# Tuning an antibody against a Cellvibrio DUF6957 protein

The target is a DUF6957 family protein from Cellvibrio sp.: MIAPMDALQGVADALYRKGTPCDFGIDDSCLPAMIELAFARYPNKAVRAVKDWAWWDLAISNESRPQYAAAGVQPAIVFSTYLIWDSREQWSEGWNVKTTVLVSFEENCMFITRNTVYILVGHGYRKTVDPQIVASLYFLR

The starting antibody Fv, numbered sequentially along each chain: VH: QVQLQESGPGLVKPSETLSLTCAVSGYSIIFYYLWGWIRQPPGKGLEWIGSIFLLEVKYYNPSLKSRVTISVDTSKNQFSLKLSSVTAADTAVYYCAGDHQGRGTFDNWGQGTLVTVSS VL: QSVLTQPPSVSAAPGQKVTISCSGSSSNIGRRGVSWYQQLPGTAPKLLIYDNRKRPSGIPDRFSGSKSGTSATLGITGLQTGDEADYYCGTVDDKFVIVFGGGTKLEIK

Backbone model:
């Protein structure tokens, strides 16, 4: 187990270290059209638009990589500090969002999970995060 | 609906290894944050054995840690428990459980399976 | 024995209310969300309360939870004979160990 101070520092680094700028994401002006496209392509998924997002590549072990591939997913999640809009009206504007693992990425802005299309609005960052740090974030209150 | 079912031998001899599998149906195990094993000796309370987070990070009860292994097989949508060097004190109902939100809160449980350790 | 302390039993009449306490420490309940589980006789535990006071879908609002300092409380109002069960609190400690209380048997008399 990671010591409590190391876990707190790792969580702080994951949340506040910028990472590498992404060259994807869409302008706000494109959001209405992209929402329509997401509904047309994925009528059975929720659609959520987020800004101030970071793409977290999970530093999983070589043992775990085949398990992800066999499940048809990639070891990545998005963390966002600002939900813009939620098609199911279950989440409020301005809430933090943590996605589940990536199924597919489309249109340079659609981070698609099992049940949800997350439309990445504006500029974001990409970083590699240790899964133990992700676990620490989920257990911190 | 997500359903969990434990399976494995109901009787294990002392000093041998207890081995159980949890079969998950209705949902892929990759999409829960945490999967875990909990046991309950007859007439007693719940004891957490261990968990796996994002199919990667393993956590074990310190009192059992040296004897516990948790493993995953996504191709079968299953996860498993091995507890080595068992004694009569390991006789219990064994539950598998899932934690959809990743906060250490088990929102889905198997039916439980009794494992008796006896000669 | 148990890291989290619960009374061994409580009893109340049908229609009344009861509270079940769960006492922990600053390293667990003081910093982490508390969950509550119901275990009907011969069945697996079922989640009643998570994150101190939230109810999963399908749990009626006569079940409520609260936390103050290092203690948590499950409240049950409008008691029914079907509420007769064992009740466990649970949480995660600062070493990410999942811990349960010893359980409280609720008798409806």
């Amino acid at each position: 187990m990671i010591a409590p101070m190391d876990a707190l520092q790792g969580v702080a680094d994951a949340l506040y270290r910028k990472g590498t700028p992404c060259d994807f994401g869409i302008d706000d002006s494109c959001l209405p059209a992209m929402i329509e496209l997401a509904f047309a392509r994925y009528p059975n998924k929720a659609v959520r638009a987020v800004k101030d997002w970071a793409w977290w590549d999970l530093a999983i072990s070589n043992e775990s990589r085949p398990q992800y591939a066999a499940a048809g997913v990639q070891p990545a999640i998005v963390f966002s500090t600002y939900l813009i809009w939620d098609s199911r009206e279950q989440w409020s504007e301005g809430w933090n969002v943590k996605t589940t693992v990536l199924v597919s990425f489309e249109e340079n802005c659609m981070f698609i999970t099992r049940n949800t299309v997350y439309i990445l609005v504006g500029h974001g960052y990409r970083k590699t995060v240790d899964p133990q740090i992700v676990a620490s974030l989920y257990f911190l209150r | 609906q997500v359903q969990l079912q434990e399976s494995g031998p109901g009787l294990v001899k002392p000093s041998e290894t207890l081995s159980l599998t949890c079969a998950v149906s209705g949902y892929s195990i990759i999409f829960y944050y945490l999967w875990g094993w909990i046991r309950q000796p007859p007439g007693k309370g719940l004891e957490w054995i261990g968990s796996i987070f994002l199919l990667e990070v393993k956590y074990y009860n310190p009192s059992l840690k040296s004897r516990v292994t948790i493993s995953v097989d996504t191709s079968k949508n299953q996860f498993s428990l091995k507890l080595s060097s068992v004694t009569a004190a390991d006789t219990a109902v064994y539950y598998c459980a899932g934690d959809h939100q990743g906060r250490g809160t088990f929102d889905n449980w198997g039916q439980g399976t009794l494992v008796t350790v006896s000669s | 024995q148990s890291v989290l302390t619960q009374p061994p039993s409580v009893s109340a009449a049908p229609g009344q209310k009861v509270t079940i306490s769960c006492s922990g420490s600053s390293s667990n309940i003081g910093r982490r969300g508390v969950s509550w589980y119901q275990q009907l006789p011969g069945t697996a535990p079922k989640l009643l309360i998570y994150d101190n006071r939230k109810r999963p879908s399908g749990i009626p609002d006569r079940f409520s939870g609260s936390k103050s300092g290092t203690s948590a409380t499950l409240g049950i109002t409008g008691l029914q004979t079907g509420d007769e069960a064992d009740y466990y609190c649970g949480t995660v400690d600062d070493k990410f160990v999942i811990v349960f209380g010893g359980g409280t048997k609720l008798e409806i008399k």

All structures and binding effects here are computed predictions, not measurements.

## 1. Heavy-chain F53R

Problem: Is heavy-chain F53R likely to make the antibody stickier?

Solution: No, likely far less sticky. In CDR-H2, F53 rests against target V134, A135 and Y138. With arginine, no reliable binding pose emerges, plausibly because this hydrophobic patch cannot accommodate a charge.

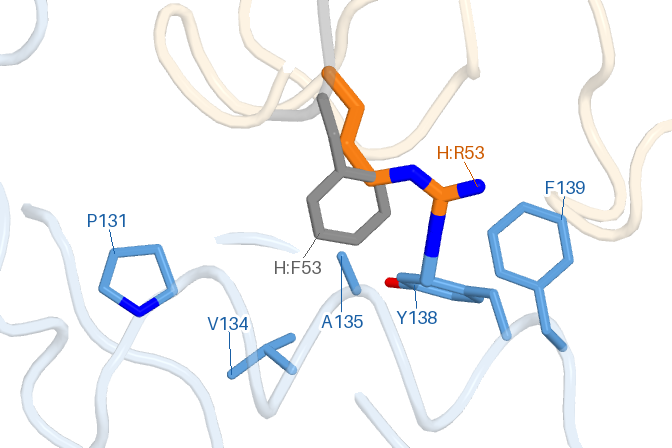
Heavy-chain F53R near target V134, A135 and Y138, with the old side chain gray, the new one orange and target residues blue. Throughout, dashed lines are the polar contacts of just the one model drawn; the text goes by what most predictions agree on, which may be fewer bonds.

## 2. Heavy-chain H100I/G104S

Problem: Is the heavy-chain H100I/G104S variant predicted to bind more strongly?

Solution: Yes, it appears to, and both CDR-H3 substitutions stay. G104 only grazes target F139, whereas serine lies against target Y138 and hydrogen-bonds to its backbone. Neither residue at 100 makes a lasting contact. Serine offers the visible explanation, but its effect is not isolated.

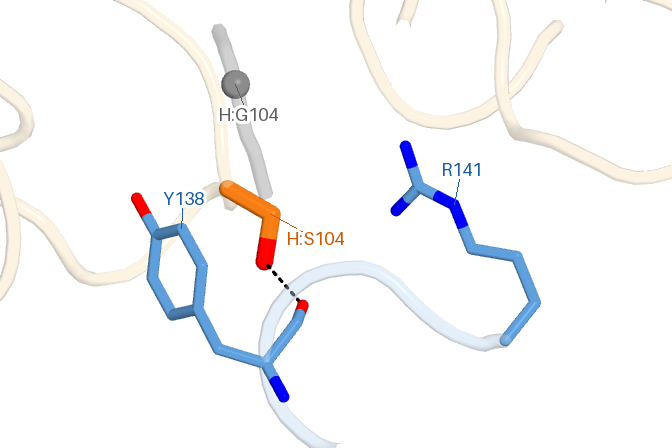
Heavy-chain G104S near target Y138 and R141, with the old binder laid onto the new pose.

## 3. Heavy-chain Y27E

Problem: Would heavy-chain Y27E be expected to mature affinity?

Solution: Yes, predicted affinity rises, and E27 is kept. The CDR-H1 tyrosine simply leans on target R114. Glutamate forms a salt bridge with it, suggesting that this arginine prefers an opposite charge.

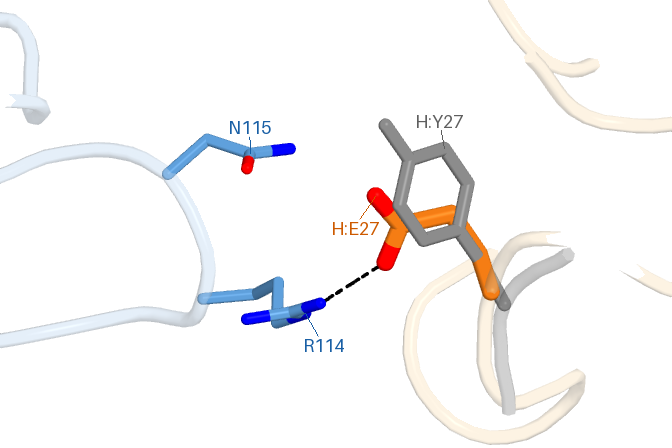
Heavy-chain Y27E beside target R114 and N115.

## 4. Heavy-chain Y33F/S104H

Problem: Is heavy-chain Y33F/S104H favourable for binding?

Solution: No, it is predicted to be unfavourable. In CDR-H1, phenylalanine still touches target Y138 but lacks the hydroxyl that bonds to the target T99 backbone. H104 gives up serine's backbone bond to Y138 and finds no steady partner. Either loss could matter.

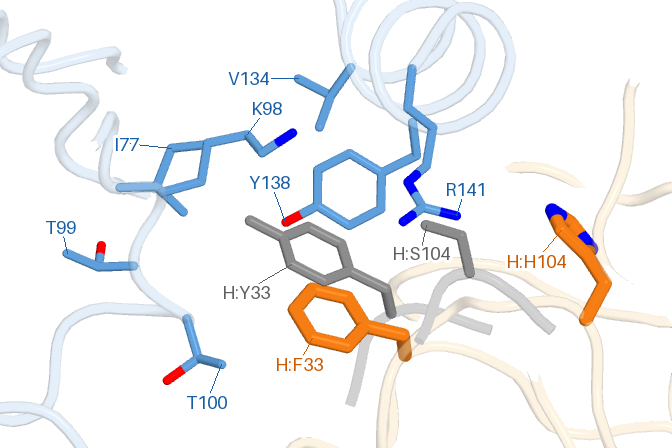
Heavy-chain Y33F/S104H near target T99, Y138 and R141.

## 5. Heavy-chain F31Y/L54N

Problem: Is heavy-chain F31Y/L54N bad news for binding?

Solution: Yes, the prediction worsens. In CDR-H1, Y31 keeps target V73 and R114 but loses V101 and V103. In CDR-H2, N54 preserves a backbone bond to target Y68 but loses leucine's packing against L58, P131 and V134. Both add polarity against greasy surfaces, a likely cost.

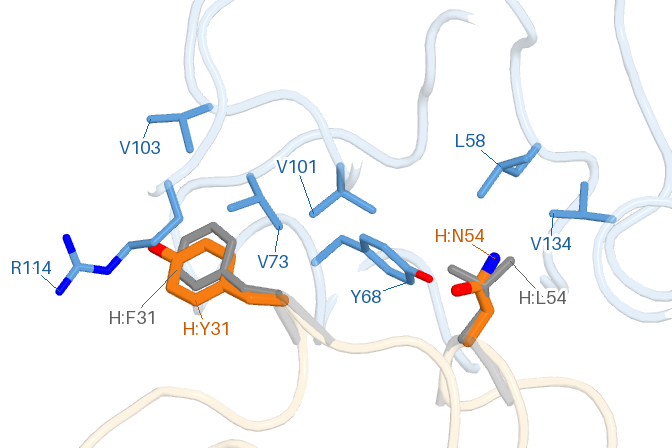
Heavy-chain F31Y/L54N among target L58, V73, V101, V103 and V134.

## 6. Heavy-chain E27F with light-chain F96Y

Problem: With heavy-chain E27F and light-chain F96Y, should we expect improvement?

Solution: No, expect a decline. F27 forfeits the salt bridge to target R114. In CDR-L3, Y96 retains packing against target S136 and F139 and adds a hydrogen bond to S136. The missing bridge may outweigh that addition, though neither substitution is tested alone.

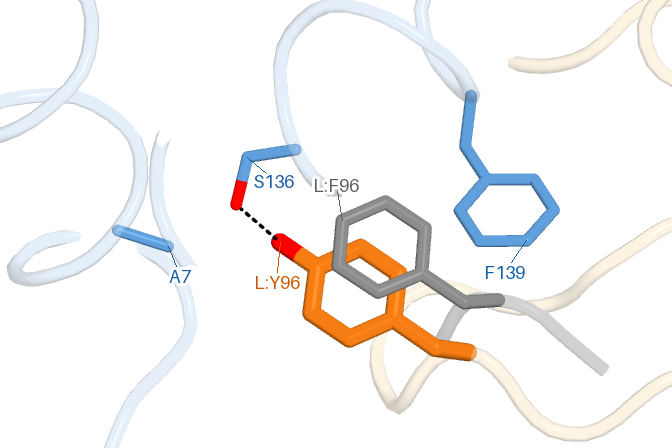
Light-chain F96Y beside target A7, S136 and F139.

## 7. Heavy-chain G102N

Problem: Is heavy-chain G102N likely to make the antibody stickier?

Solution: Yes, likely stickier, so it joins the best design so far. The CDR-H3 glycine has no stable contact, while asparagine hydrogen-bonds to the target K98 backbone. This anchor appears worthwhile even though heavy-chain F31 slips away from target V101 and V103.

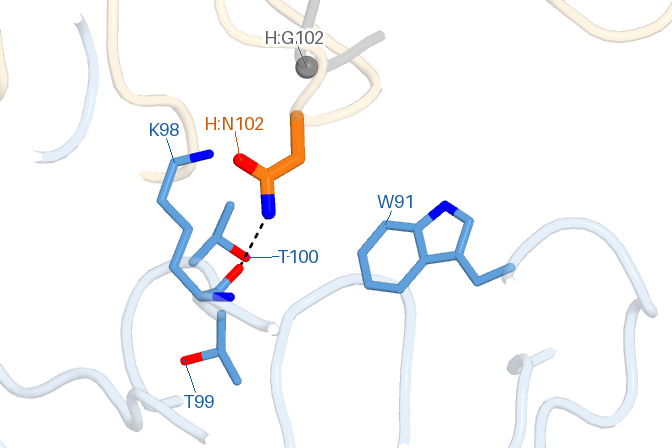
Heavy-chain G102N near target K98, T99 and T100.

## 8. Heavy-chain Y33F

Problem: Is heavy-chain Y33F alone predicted to bind more strongly?

Solution: No, it appears to bind more weakly. The ring still meets target I77, T99, T100 and Y138, and adds K98, but the bond to the T99 backbone disappears. In this setting, the hydroxyl seems to earn its place.

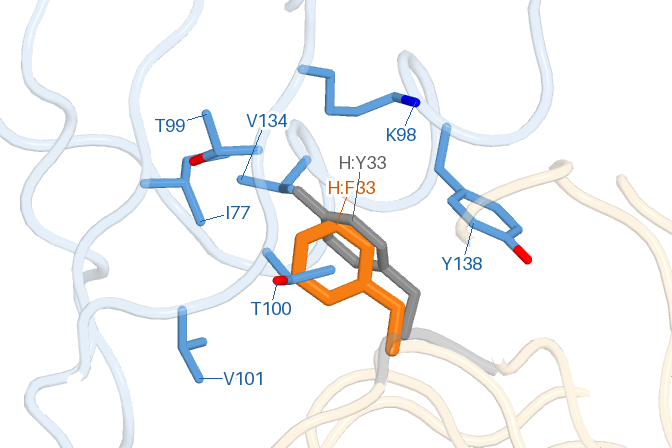
Heavy-chain Y33F among target I77, K98, T99, T100 and Y138.

## 9. Heavy-chain Y59I

Problem: Would heavy-chain Y59I be expected to mature affinity?

Solution: No, predicted affinity stays about flat, and Y59 remains. This CDR-H2 tyrosine touches target M1, A135 and F139, while isoleucine reaches only F139. The other contacts seem dispensable.

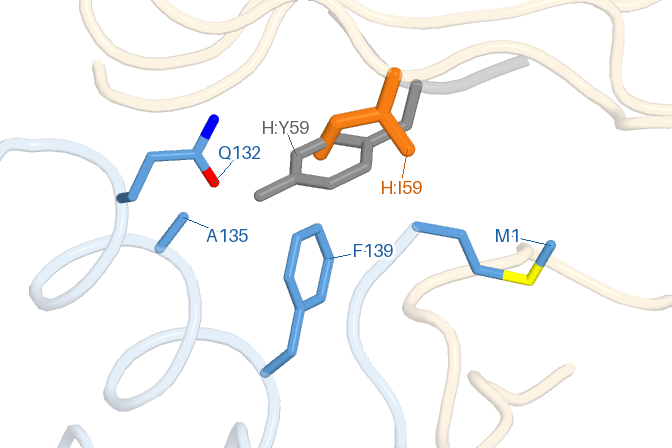
Heavy-chain Y59I near target M1, A135 and F139.

## 10. Heavy-chain D99R with light-chain S57V

Problem: Is heavy-chain D99R with light-chain S57V favourable for binding?

Solution: No, it is predicted to be strongly unfavourable. In CDR-H3, arginine still touches target Y138 but loses aspartate's hydrogen bond to it. In CDR-L2, valine drops serine's faint contact with target Q90. The bulky charge reversal is the likelier culprit, though the pair cannot be separated.

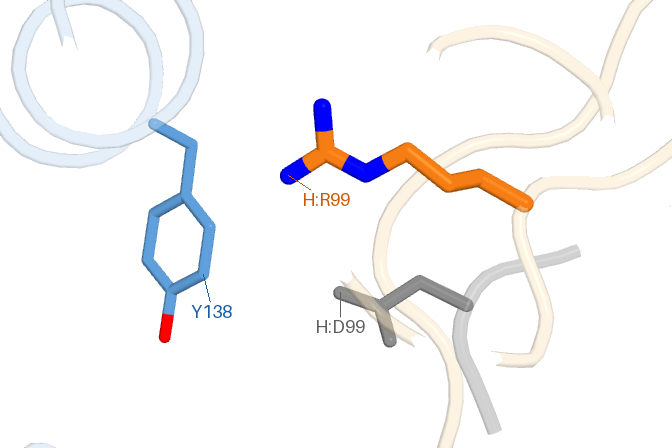
Heavy-chain D99R beside target Y138.

## 11. Heavy-chain E27D

Problem: Is heavy-chain E27D bad news for binding?

Solution: No, the prediction is about the same, and E27 stays. Both acids lie against target R114 and form the salt bridge, so charge appears to matter more than length.

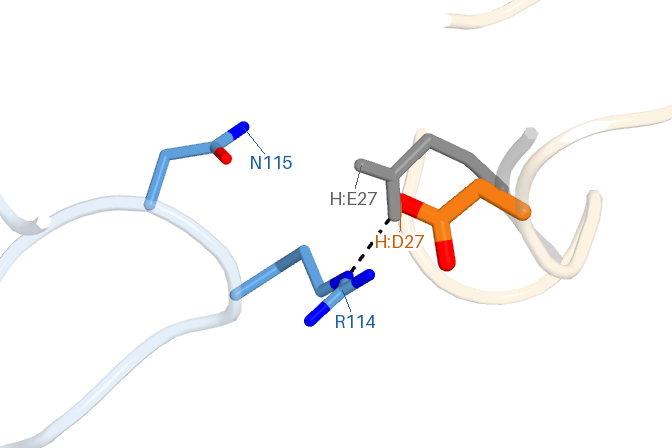
Heavy-chain E27D beside target R114 and N115.

## 12. Heavy-chain E56N/Y59V

Problem: With heavy-chain E56N/Y59V, should we expect improvement?

Solution: No, expect a decline. In CDR-H2, N56 keeps glutamate's hydrogen bonds to target S61 and S64 but has no charge. V59 loses target M1, A135 and F139, the last of which the tolerated isoleucine retained. Weaker hydrogen bonding or lost packing could be responsible.

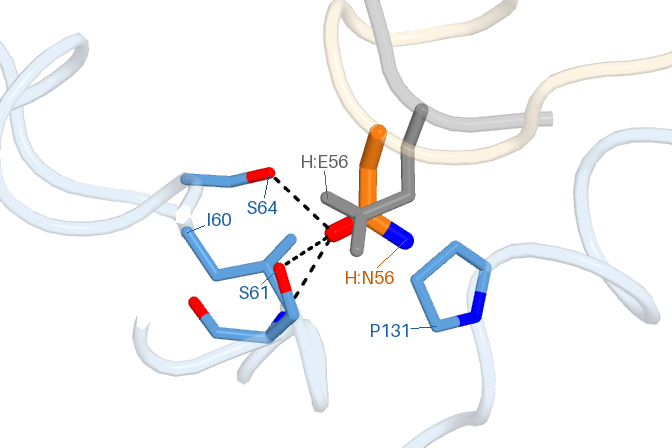
Heavy-chain E56N near target I60, S61 and S64.

## 13. Heavy-chain I30L/Y33F

Problem: Is heavy-chain I30L/Y33F likely to make the antibody stickier?

Solution: No, likely about unchanged, so neither is kept. In CDR-H1, L30 holds target Q67, Y68 and A71 but loses V73, and F33 again lacks the T99 backbone bond. Since Y33F alone hurts, leucine may compensate, perhaps through new packing of heavy-chain L54 on target Y68 and heavy-chain L55 on Q67.

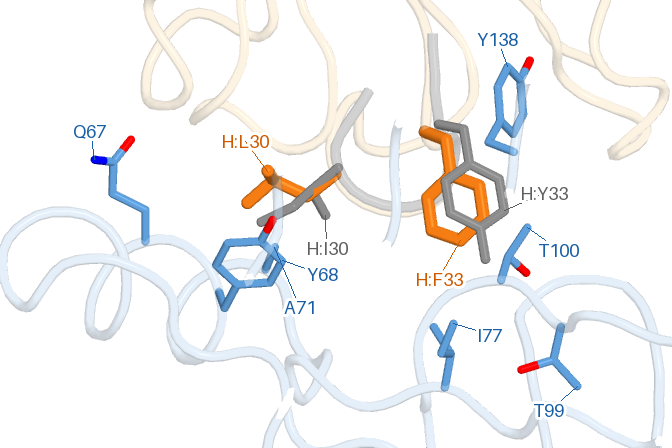
Heavy-chain I30L/Y33F near target Q67, Y68, T99 and Y138.

## 14. Heavy-chain F31L/I100V

Problem: Is the heavy-chain F31L/I100V variant predicted to bind more strongly?

Solution: Yes, it appears to, and becomes the best design so far. L31 meets target V73 and R114 just as phenylalanine does, and V100 merely brushes target N115, where isoleucine has no steady contact. Elsewhere, light-chain R55 gains a backbone bond to target Q90, while heavy-chain S104 loses its bond to the target Y138 backbone. These contacts do not clearly explain the gain.

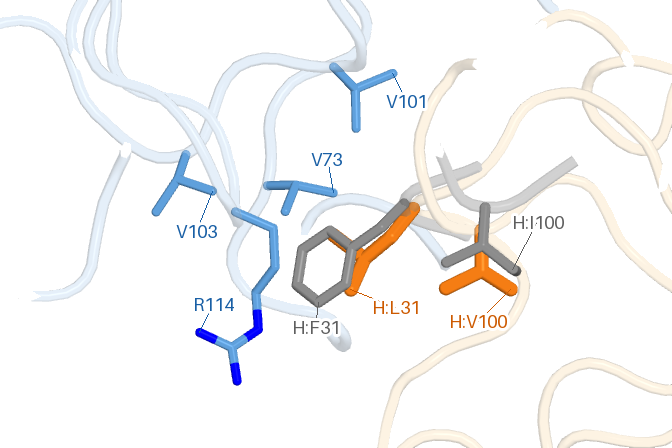
Heavy-chain F31L/I100V with target V73, V101, V103 and R114.

## 15. Heavy-chain F53Y

Problem: Would heavy-chain F53Y be expected to mature affinity?

Solution: No, predicted affinity erodes sharply. Tyrosine touches the same target V134, A135 and Y138, but its hydroxyl gains no hydrogen bond to the target. Together with F53R, this suggests a snug site that rejects extra length or polarity.

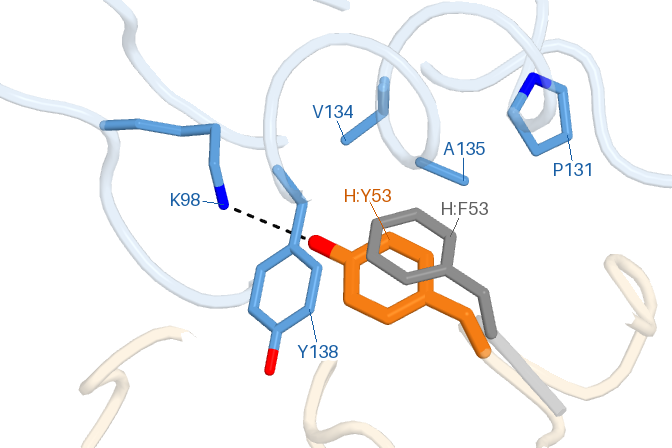
Heavy-chain F53Y against target V134, A135 and Y138.

## 16. Heavy-chain E27I/Y33H

Problem: Is heavy-chain E27I/Y33H favourable for binding?

Solution: No, it is predicted to be very unfavourable. I27 touches target R114 but cannot form a salt bridge. H33 keeps the target T99 backbone bond, yet its smaller ring loses packing against I77, K98 and T99. Both losses may contribute.

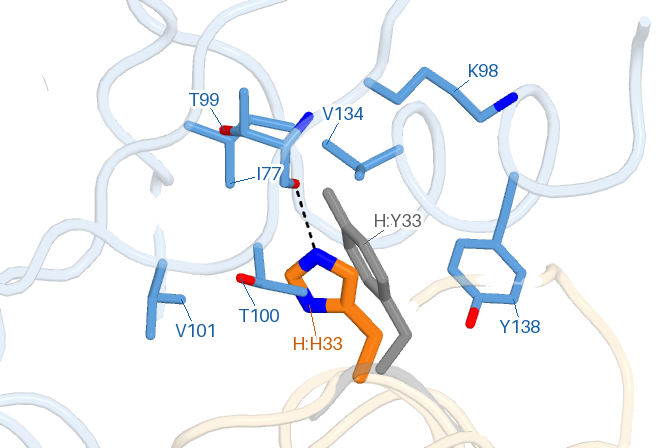
Heavy-chain Y33H among target I77, K98, T99, T100 and Y138.

## 17. Heavy-chain L34F with light-chain G33D

Problem: Is heavy-chain L34F with light-chain G33D bad news for binding?

Solution: Yes, the prediction is far worse. In CDR-H1, F34 meets target Y138 and F139 as leucine does. In CDR-L1, aspartate, like glycine, only skims target R141. Heavy-chain S104 loses a hydrogen bond to target K98, and heavy-chain L31 leaves target V73. Crowding is possible, but the contacts leave the cause unclear.

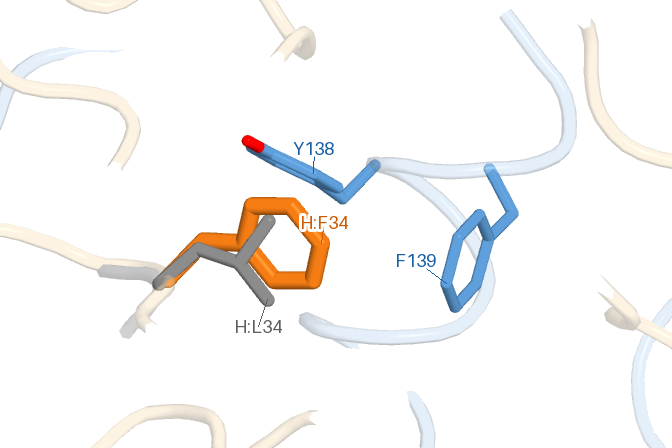
Heavy-chain L34F beside target Y138 and F139.

## What this target wants

The best design overall is variant 14, carrying heavy-chain Y27E/F31L/H100V/G102N/G104S. It has a confidently modelled interface and is predicted to bind far better than the start.

Its sequence is: VH: QVQLQESGPGLVKPSETLSLTCAVSGESIILYYLWGWIRQPPGKGLEWIGSIFLLEVKYYNPSLKSRVTISVDTSKNQFSLKLSSVTAADTAVYYCAGDVQNRSTFDNWGQGTLVTVSS VL: QSVLTQPPSVSAAPGQKVTISCSGSSSNIGRRGVSWYQQLPGTAPKLLIYDNRKRPSGIPDRFSGSKSGTSATLGITGLQTGDEADYYCGTVDDKFVIVFGGGTKLEIK

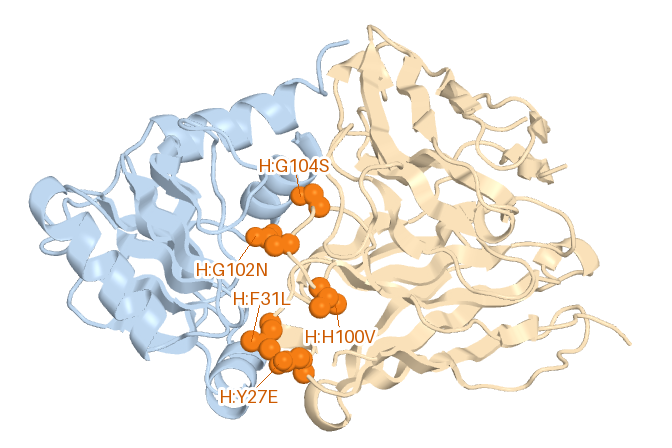
The final complex, with the target pale blue, the binder pale orange and side chains that differ from the start as orange spheres.

The predictions favour hydrophobic cover for the target helix bearing V134, A135, Y138 and F139, supplied by heavy-chain F53, L34 and L54 and light-chain F96. Heavy-chain I30 and L31 add nonpolar packing around target Y68 and V73.

Around this core, they favour well-placed polar partners on the heavy chain: either acid at 27 for target R114, Y33 for the target T99 backbone, N102 and the small S104 for target K98, D99 for target Y138, and E56 for target S61 and S64. Heavy-chain position 59 tolerates isoleucine.

The clearest things to avoid are arginine or tyrosine at heavy-chain 53 and removing the heavy-chain Y33 hydroxyl on its own. Losing the acid at heavy-chain 27, adding polarity at 31 or 54, and adding bulk at 34, 99 or 104 also look risky, although those predictions come from paired substitutions.